Side-chain replacements in a minibinder for an F420-dependent oxidoreductase

A tryptophan sits on a strand of the target, a PPOX class F420-dependent oxidoreductase from Actinomycetes, in a site that also includes nonpolar loop residues and several positive charges. The binder is a 68-residue miniprotein with three helices. All structures here are computed models of the pair, and every binding outcome is a prediction drawn from them, not a measurement.

Target sequence: MPTLTDHARSLFARPILGWVTVIRPDGSPHNSVVWLDVEGDTVLFNTAIGRAKERYLRENPSVSVSVLDPDHAFSWASVSGTATFTTDDGNEVIHRLAHKYTGADFRELAEDERRVTVRVTPEHLVEQSSH

Starting binder sequence: SIEEEAARGGMTVEQLKELRAYGREAKVLMKKELAFGDPEGDSEEQVALQERYDEVQEKLRALTMMAN

A model of the two together, with the target as the first chain:
Amino acid sequence: MPTLTDHARSLFARPILGWVTVIRPDGSPHNSVVWLDVEGDTVLFNTAIGRAKERYLRENPSVSVSVLDPDHAFSWASVSGTATFTTDDGNEVIHRLAHKYTGADFRELAEDERRVTVRVTPEHLVEQSSH
Amino acid sequence: SIEEEAARGGMTVEQLKELRAYGREAKVLMKKELAFGDPEGDSEEQVALQERYDEVQEKLRALTMMAN
Repeated sequence: MPTLTDHARSLFARPILGWVTVIRPDGSPHNSVVWLDVEGDTVLFNTAIGRAKERYLRENPSVSVSVLDPDHAFSWASVSGTATFTTDDGNEVIHRLAHKYTGADFRELAEDERRVTVRVTPEHLVEQSSH
Repeated sequence: SIEEEAARGGMTVEQLKELRAYGREAKVLMKKELAFGDPEGDSEEQVALQERYDEVQEKLRALTMMAN
């Protein structure tokens, strides 16, 4: 299986706002801003059951996640691969991401809100780093 | 010098200045977005900010990809 480079892993580990691209049923791209993290060679984000990206990924698990360092715009990474879902850690992971990005716990969840973590197994890595 | 930096990046001085300006804007937008505390919020203000952030990120990637 492909592994992340140190450069890509470093970018995904930092609290830089990234984006995720998923495929709509009509084949067009759907983009959204996400909080990202990395565990070893896996990039992850978190969402709720019923959100557009969650529904689209259930139909087509092809996914791309991307991050660009705004202080060094020649430093960016884009990972594409296959999404998998875990619900057991959904609440824990959204709080961890909120701490990473904002320094505080995530907002109170709605009564019927179910968090799900989306993990991307890398199949393709495209990146640029400044020399 | 800015000329040397532009040459290393494979771009003109004007393209480098544009890159730096979009980079500064991205940082401002990111700080404002993080203050919402939820990237899935749907207020008009947050949606507009995220749309601009997407646009700025696209411009940054386009500038760096053209330089390669």

Replacements are always in the binder. Each variant is compared with its parent, the best design up to that point.

1. What happens with alanine in place of Gly23 and phenylalanine in place of Lys27, both in helix 2? Prediction: The variant is strongly disfavored by the calculation. In the parent, Gly23 grazes target Pro70, while Lys27 lies against that proline and forms a salt bridge with target Asp71. The variant cannot be placed reliably, so its contacts are unknown. Added bulk beside this target loop may be responsible, but neither replacement is tested alone. The parent stays.

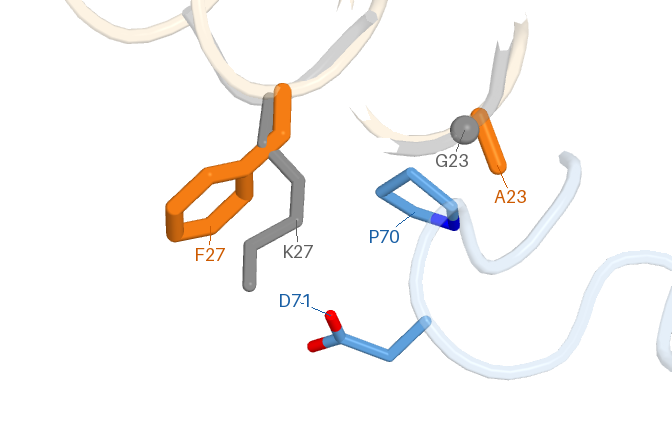
Phenylalanine in place of Lys27 and alanine in place of Gly23, laid onto the parent's pose near target Pro70 and Asp71, with old side chains gray, new ones orange and target residues blue. In every panel, a dashed line is a polar contact in that particular model; the discussion ignores those that don't recur across predictions.

2. How does the binder fare with valine in place of Pro39, in the loop after helix 2, and histidine in place of Met65, in helix 3? Prediction: It is expected to bind much more weakly, and both replacements are dropped. Pro39 rests on target Trp35, and Met65 only brushes target Trp76. No dependable arrangement emerges for the variant. A branched valine might distort the loop, though the histidine could also contribute.

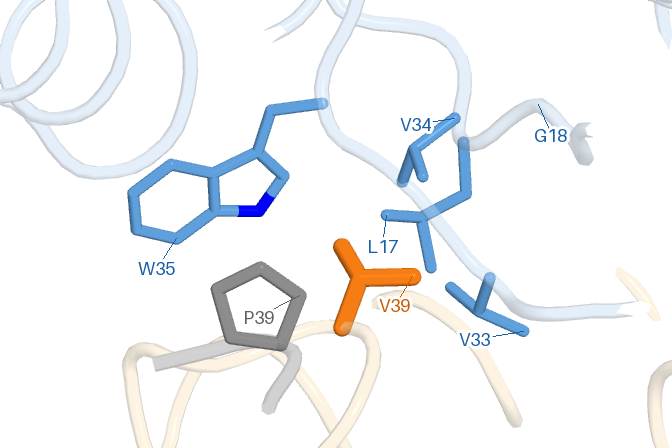
Valine in place of Pro39, laid onto the parent's pose near target Val33, Val34 and Trp35.

3. What about methionine in place of loop residue Glu40, with tyrosine in place of Leu60 in helix 3? Prediction: The modelled interaction gets far weaker, so the parent stays. Glu40 hydrogen-bonds to target Thr47 and pairs with target Arg51, Lys53 and Arg115, while Leu60 touches target Leu68. The variant's placement is uncertain. Methionine cannot complement those positive charges, and tyrosine may be too bulky, so either could explain the loss.

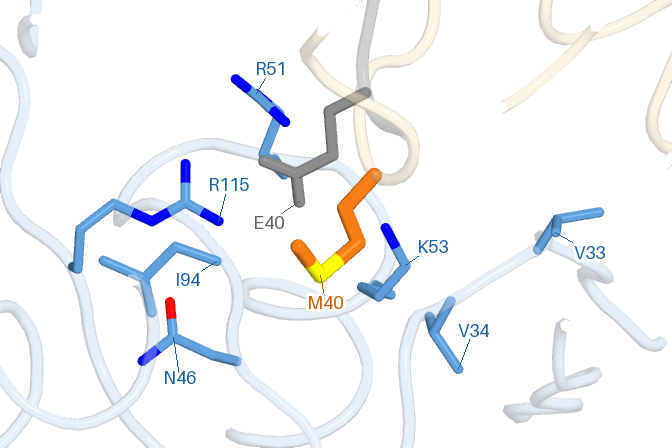
Methionine in place of Glu40, with target Arg51, Lys53 and Arg115.

4. What follows from lysine in place of Glu40 and glutamate in place of Arg61, in helix 3? Prediction: The pair is expected to destabilize the complex greatly and is set aside. Arg61 lies against target Trp19 in the parent, and the variant has no trustworthy bound structure. Lysine would bring positive charge to the target's basic cluster, making repulsion a plausible cause, although the two charge reversals cannot be separated.

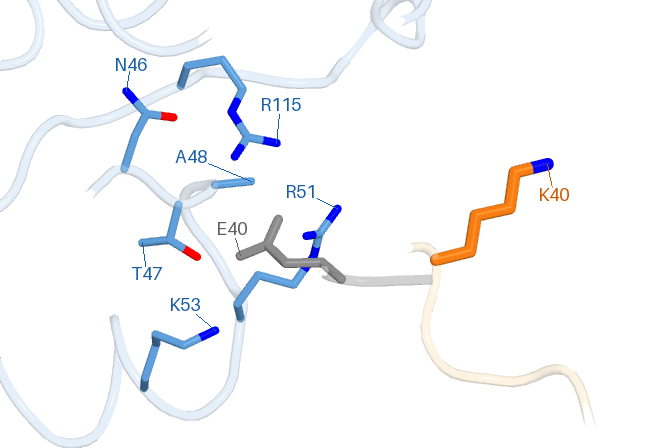
Lysine in place of Glu40, laid onto the parent's pose near target Thr47, Arg51, Lys53 and Arg115.

5. What does valine in place of Met30 do in helix 2? Prediction: Modelled binding is about the same, and methionine stays. Met30 reaches target Ile16 and Leu17, whereas the shorter valine reaches only the leucine. Elsewhere, binder Arg61 meets target Trp76 and binder Thr64 hydrogen-bonds to target Gln128, which may offset the loss.

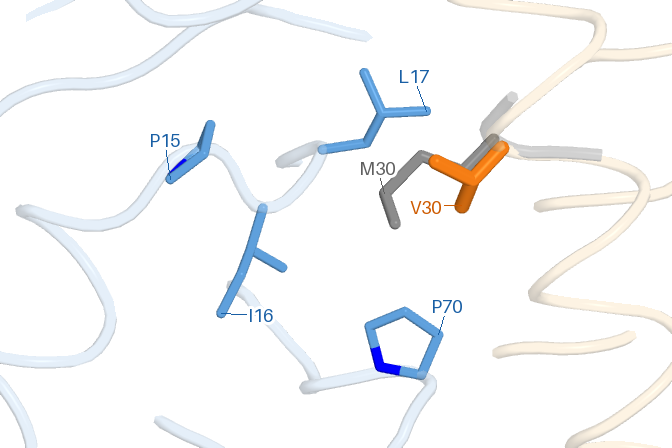
Valine in place of Met30, with target Ile16 and Leu17.

6. What happens with leucine in place of Gly9, in helix 1, and glutamine in place of Glu58, in helix 3? Prediction: This variant is expected to bind more tightly and becomes the parent. Glycine scarcely reaches target Phe74, but leucine settles against both that ring and target His131. Gln58 grazes target Trp19, where glutamate had no lasting contact, and binder Arg61 gains contact with target Trp76. Covering the phenylalanine is a likely benefit, though the credit belongs to the pair.

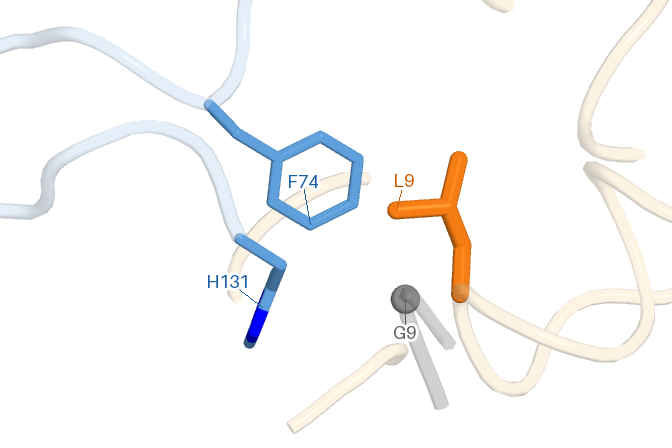
Leucine in place of Gly9, with target Phe74 and His131.

7. How does isoleucine in place of Asp54, in helix 3, fare? Prediction: The modelled interaction gets stronger, and isoleucine is carried forward. Aspartate has no consistent partner, while isoleucine fits against target Trp19, Asn31, Ser32 and Val33. The gain probably comes from burying this strand surface under a nonpolar side chain. Binder Gln57 also gains a hydrogen bond to the backbone of target Leu68, binder Met65 settles on target Trp76, and the salt bridge to target Arg51 passes from binder Glu40 to binder Asp42.

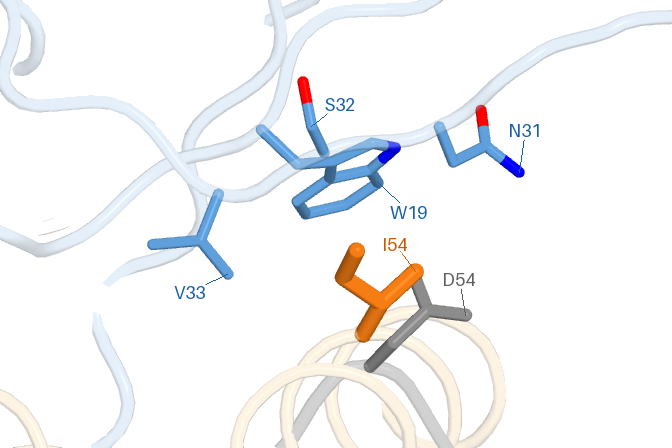
Isoleucine in place of Asp54, with target Trp19, Asn31, Ser32 and Val33.

8. What about glutamate in place of Asp42, in the loop? Prediction: The calculation has no real preference, so aspartate remains. Both acids form a salt bridge with target Arg51, suggesting that the extra side-chain length adds nothing to this pairing.

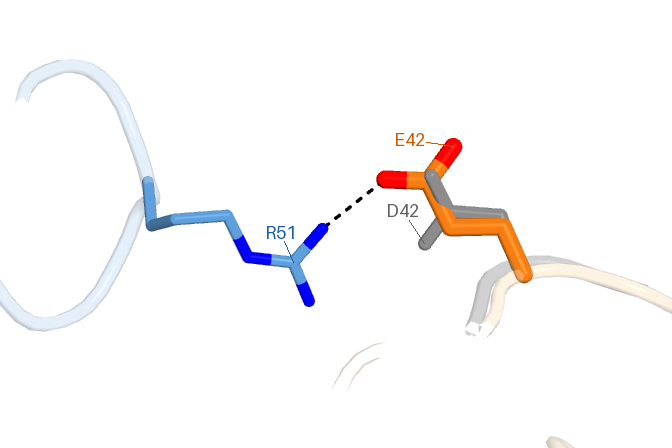
Glutamate in place of Asp42, with target Arg51.

9. What follows when helix 3 carries histidine in place of Ile54, phenylalanine in place of Gln57 and tryptophan in place of Leu60? Prediction: The calculation strongly disfavors the set, and none is kept. His54 retains target Trp19 and Asn31 but loses target Ser32 and Val33. Phe57 adds contact with target Ser66 and Val67 while giving up the hydrogen bond to target Leu68. Trp60 extends beyond that leucine to target Asp69, Pro70 and Ala73, and binder Thr64 loses touch with the alanine. The rings may crowd this helix face despite reaching new residues.

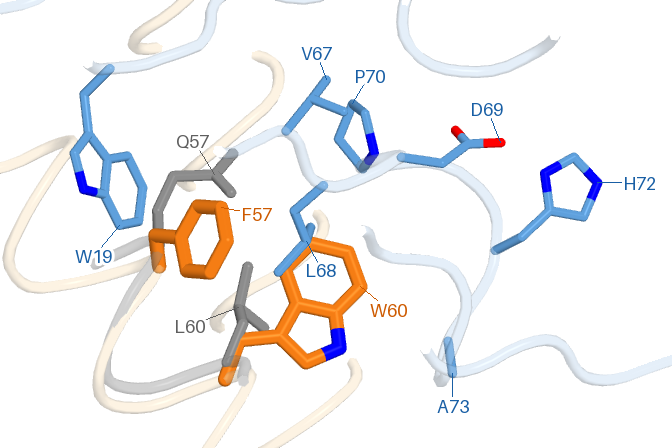
Phenylalanine in place of Gln57 and tryptophan in place of Leu60, with target Trp19, Leu68, Pro70 and Ala73.

10. What happens with asparagine in place of Lys27 and methionine in place of loop residue Gly37? Prediction: Computed binding hardly changes, and the parent stays. Asparagine keeps contact with target Pro70 and exchanges the salt bridge to target Asp71 for a hydrogen bond. Gly37 skims target Trp35 and Phe106, whereas methionine meets target Thr102. The salt bridge with target Arg51 returns to binder Glu40. A positive charge at binder position 27 appears dispensable in this combination.

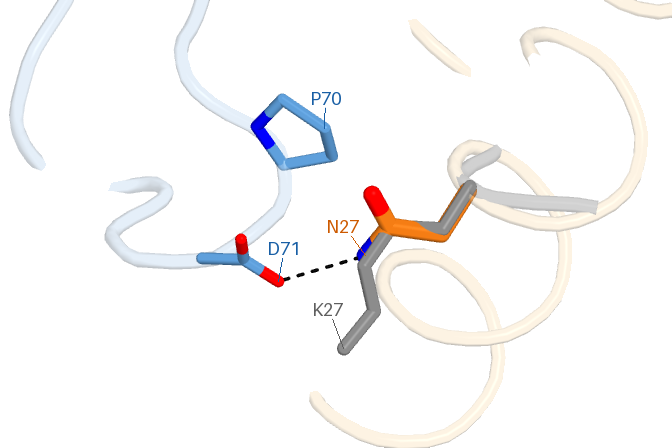
Asparagine in place of Lys27, with target Pro70 and Asp71.

11. What does tyrosine in place of Leu19 do in helix 2? Prediction: The modelled complex is about as stable as before, so leucine stays. Both side chains lie against target Ala73 and Phe74. Tyrosine adds a hydrogen bond to that alanine's backbone, as does binder Thr64. These bonds may merely repay the cost of taking polar groups out of water.

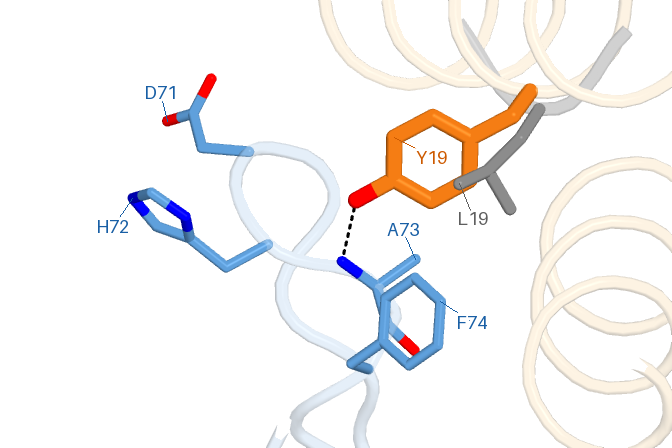
Tyrosine in place of Leu19, with target Ala73 and Phe74.

12. How does the binder fare with tyrosine in place of Lys27 and, in helix 3, tryptophan in place of Tyr53 and valine in place of Gln57? Prediction: It is expected to bind about as tightly as the parent, which is retained. Tyr27 keeps target Pro70 but loses the salt bridge to target Asp71. Trp53 spreads from target Leu17 onto target Gly18, Trp19 and Val33, surrendering a hydrogen bond to the leucine's backbone. Val57 loses target Leu68 but still touches target Trp19, which binder Ile54 no longer does. Broader nonpolar contact may balance the lost polar bonds.

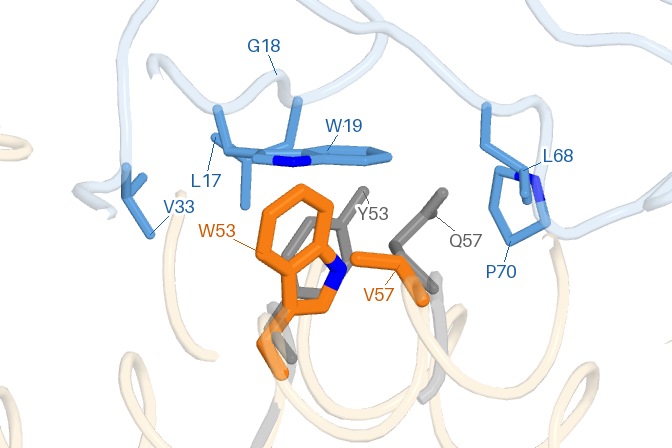
Tryptophan in place of Tyr53 and valine in place of Gln57, with target Leu17, Trp19, Val33 and Leu68.

13. What about aspartate in place of Glu33, in helix 2, with phenylalanine in place of Tyr53 and lysine in place of Arg61? Prediction: The modelled interaction holds steady, and the parent stays. Asp33 and Phe53 both preserve contact with target Leu17, although phenylalanine lacks the hydroxyl that bonds to its backbone. Lysine, like arginine, lies along target Trp76 and hydrogen-bonds to target Ser78. These conservative replacements seem to preserve most of what matters.

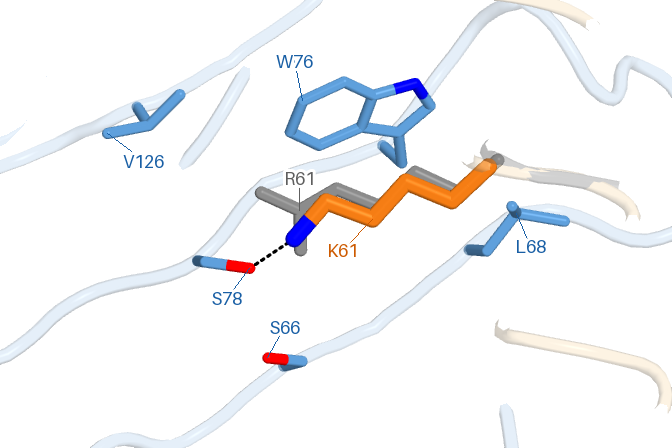
Lysine in place of Arg61, with target Trp76 and Ser78.

14. What does isoleucine in place of Arg61 do? Prediction: It is neither favored nor disfavored by the calculation, and arginine remains. Isoleucine loses the hydrogen bond to target Ser78, keeps target Trp76 and adds target Trp19. Nonpolar contact with these rings can apparently substitute for a charged, hydrogen-bonding tip.

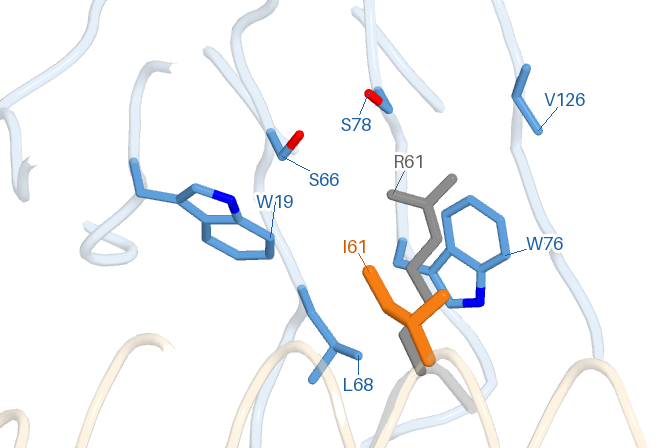
Isoleucine in place of Arg61, with target Trp19, Trp76 and Ser78.

15. What follows from tryptophan in place of Glu33 and serine in place of Arg61? Prediction: The variant is expected to bind far more weakly and is dropped. Trp33 keeps target Leu17 and adds target Val33. Serine loses target Trp76 and Ser78 and only grazes target Leu68. Binder Met65 also leaves that tryptophan, and binder Gln57 loses its hydrogen bond to the target backbone. Since lysine and isoleucine are tolerated, serine may be too small to cover this patch, though the bulky Trp33 could share the blame.

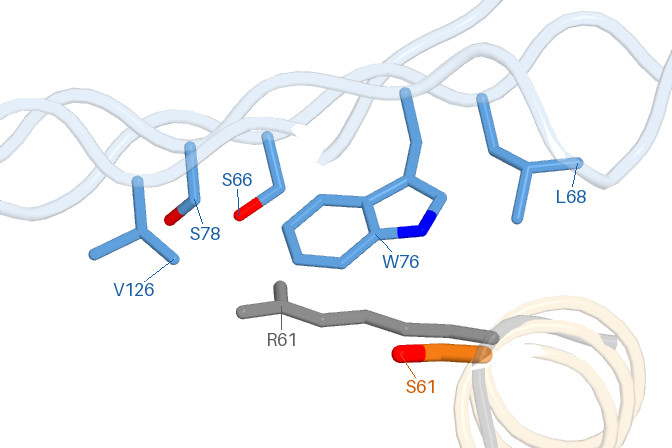
Serine in place of Arg61, with target Leu68, Trp76 and Ser78.

16. What happens with histidine in place of Met30, alanine in place of Pro39 and arginine in place of Met65? Prediction: Computed binding is essentially unchanged, so the parent stays. Each keeps its predecessor's partners: target Ile16 and Leu17 for histidine, target Trp35 for alanine and target Trp76 for arginine. Histidine also hydrogen-bonds to the backbone of target Leu17. The binder's loop evidently can do without proline in this setting.

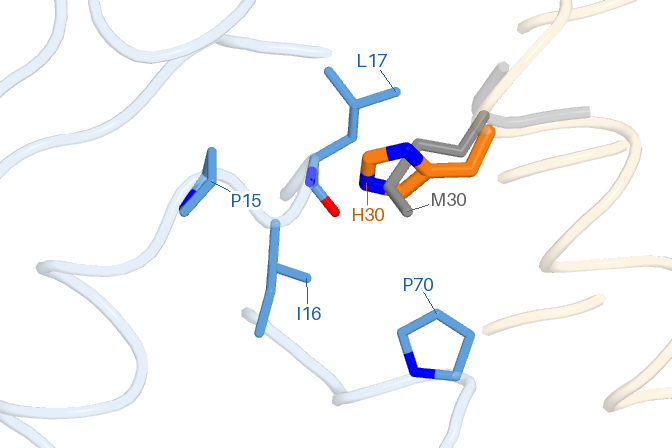
Histidine in place of Met30, with target Ile16 and Leu17.

17. What follows when helix 3 carries serine in place of Gln50, methionine in place of Gln57 and alanine in place of Leu60? Prediction: Together they are expected to stabilize the complex, and the variant becomes the parent. Ser50 keeps contact with target Val33. Met57 lies against target Trp19 and Leu68 without glutamine's hydrogen bond, and Ala60 hardly reaches that leucine. Binder Gln58 now rests on target Trp19, and binder Arg61 gains a hydrogen bond to target Ser66. Smaller neighbors around a flexible methionine may let the helix seat better, but no replacement is isolated.

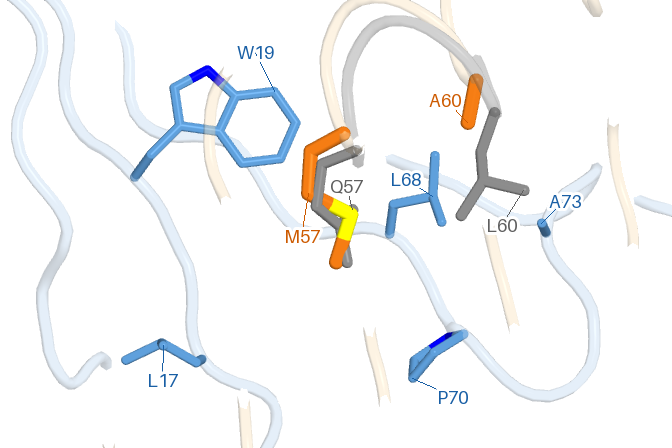
Methionine in place of Gln57 and alanine in place of Leu60, with target Trp19 and Leu68.

18. How does arginine in place of Met65 fare by itself? Prediction: The modelled interaction is about as strong as before, and methionine stays. Either long side chain can lie against target Trp76. In the loop, binder Glu40 loses a backbone hydrogen bond to target Arg51 and binder Asp42 loses its salt bridge to the same residue, at no evident net cost.

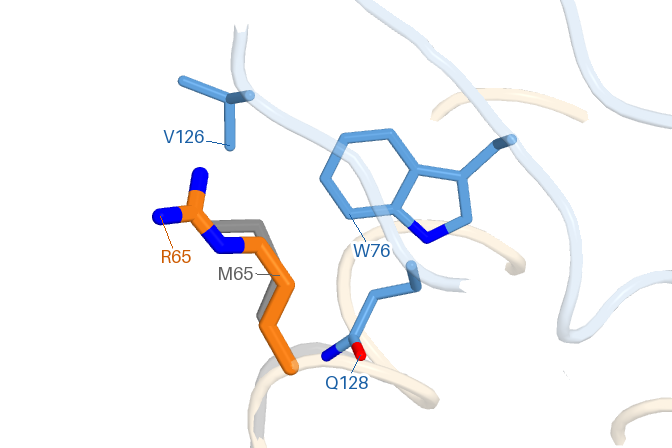
Arginine in place of Met65, with target Trp76, Val126 and Gln128.

19. What does alanine in place of Arg8 do in helix 1? Prediction: The calculation finds little difference, and arginine is retained. Arg8 hydrogen-bonds to the backbone of target Ser130, while alanine has no persistent partner. That bond, near the end of the target chain, probably contributes little.

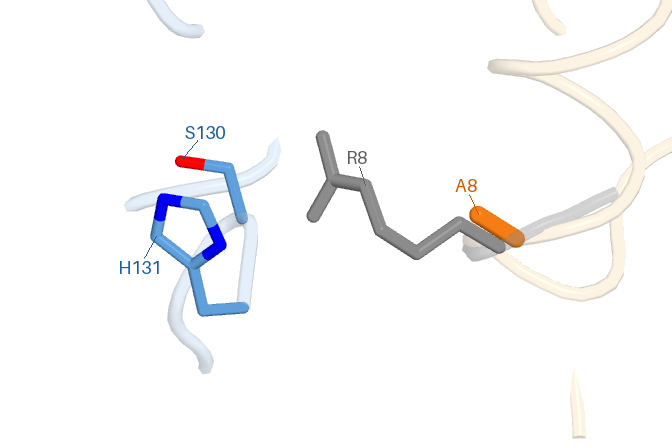
Alanine in place of Arg8, with target Ser130 and His131.

The best design overall is variant 17, which carries Leu9, Ser50, Ile54, Met57, Gln58 and Ala60. It is predicted to bind much more tightly than the starting binder, and its interface is modelled with confidence.

Final binder sequence: SIEEEAARLGMTVEQLKELRAYGREAKVLMKKELAFGDPEGDSEEQVALSERYIEVMQKARALTMMAN

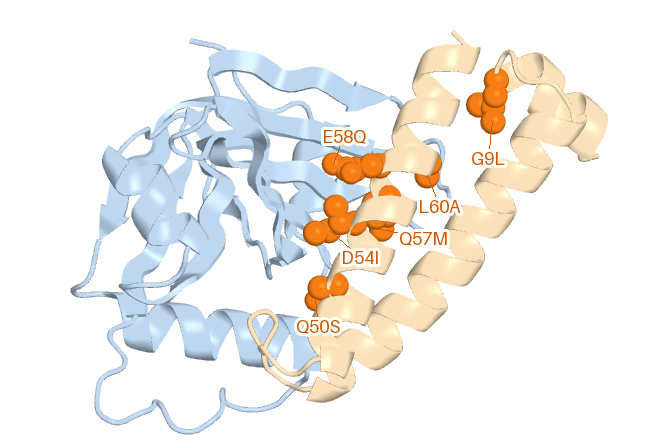
The whole final complex, with the target pale blue, the binder pale orange and side chains that differ from the start shown as orange spheres.

What does this target want from a binder? The predictions favor nonpolar cover for the strand surface around target Trp19. Isoleucine at binder position 54 is the clearest case, and methionine at 57 is favored in combination with small residues at 50 and 60. Leucine at 9, favored together with glutamine at 58, joins binder Met11, Leu19 and Thr64 around target Phe74. Binder position 61 appears to need enough side chain to reach target Trp76, with arginine, lysine and isoleucine all serving.

In the binder's loop, the favored designs keep acids opposite positive charges: Asp38 faces target Arg107, Glu40 faces target Lys53 and Arg115, and Asp42 faces target Arg51, though that last pairing seems expendable. Binder positions 30, 33 and 53 surround target Leu17 and accept several side chains that preserve this contact.

The predictions argue against removing or reversing the charge at binder position 40, crowding 54, 57 and 60 with rings, and putting serine or glutamate at 61. They also disfavor alanine at 23 paired with phenylalanine at 27, and valine at 39 paired with histidine at 65. All these warnings come from combined replacements, so they apply most firmly to the combinations tried.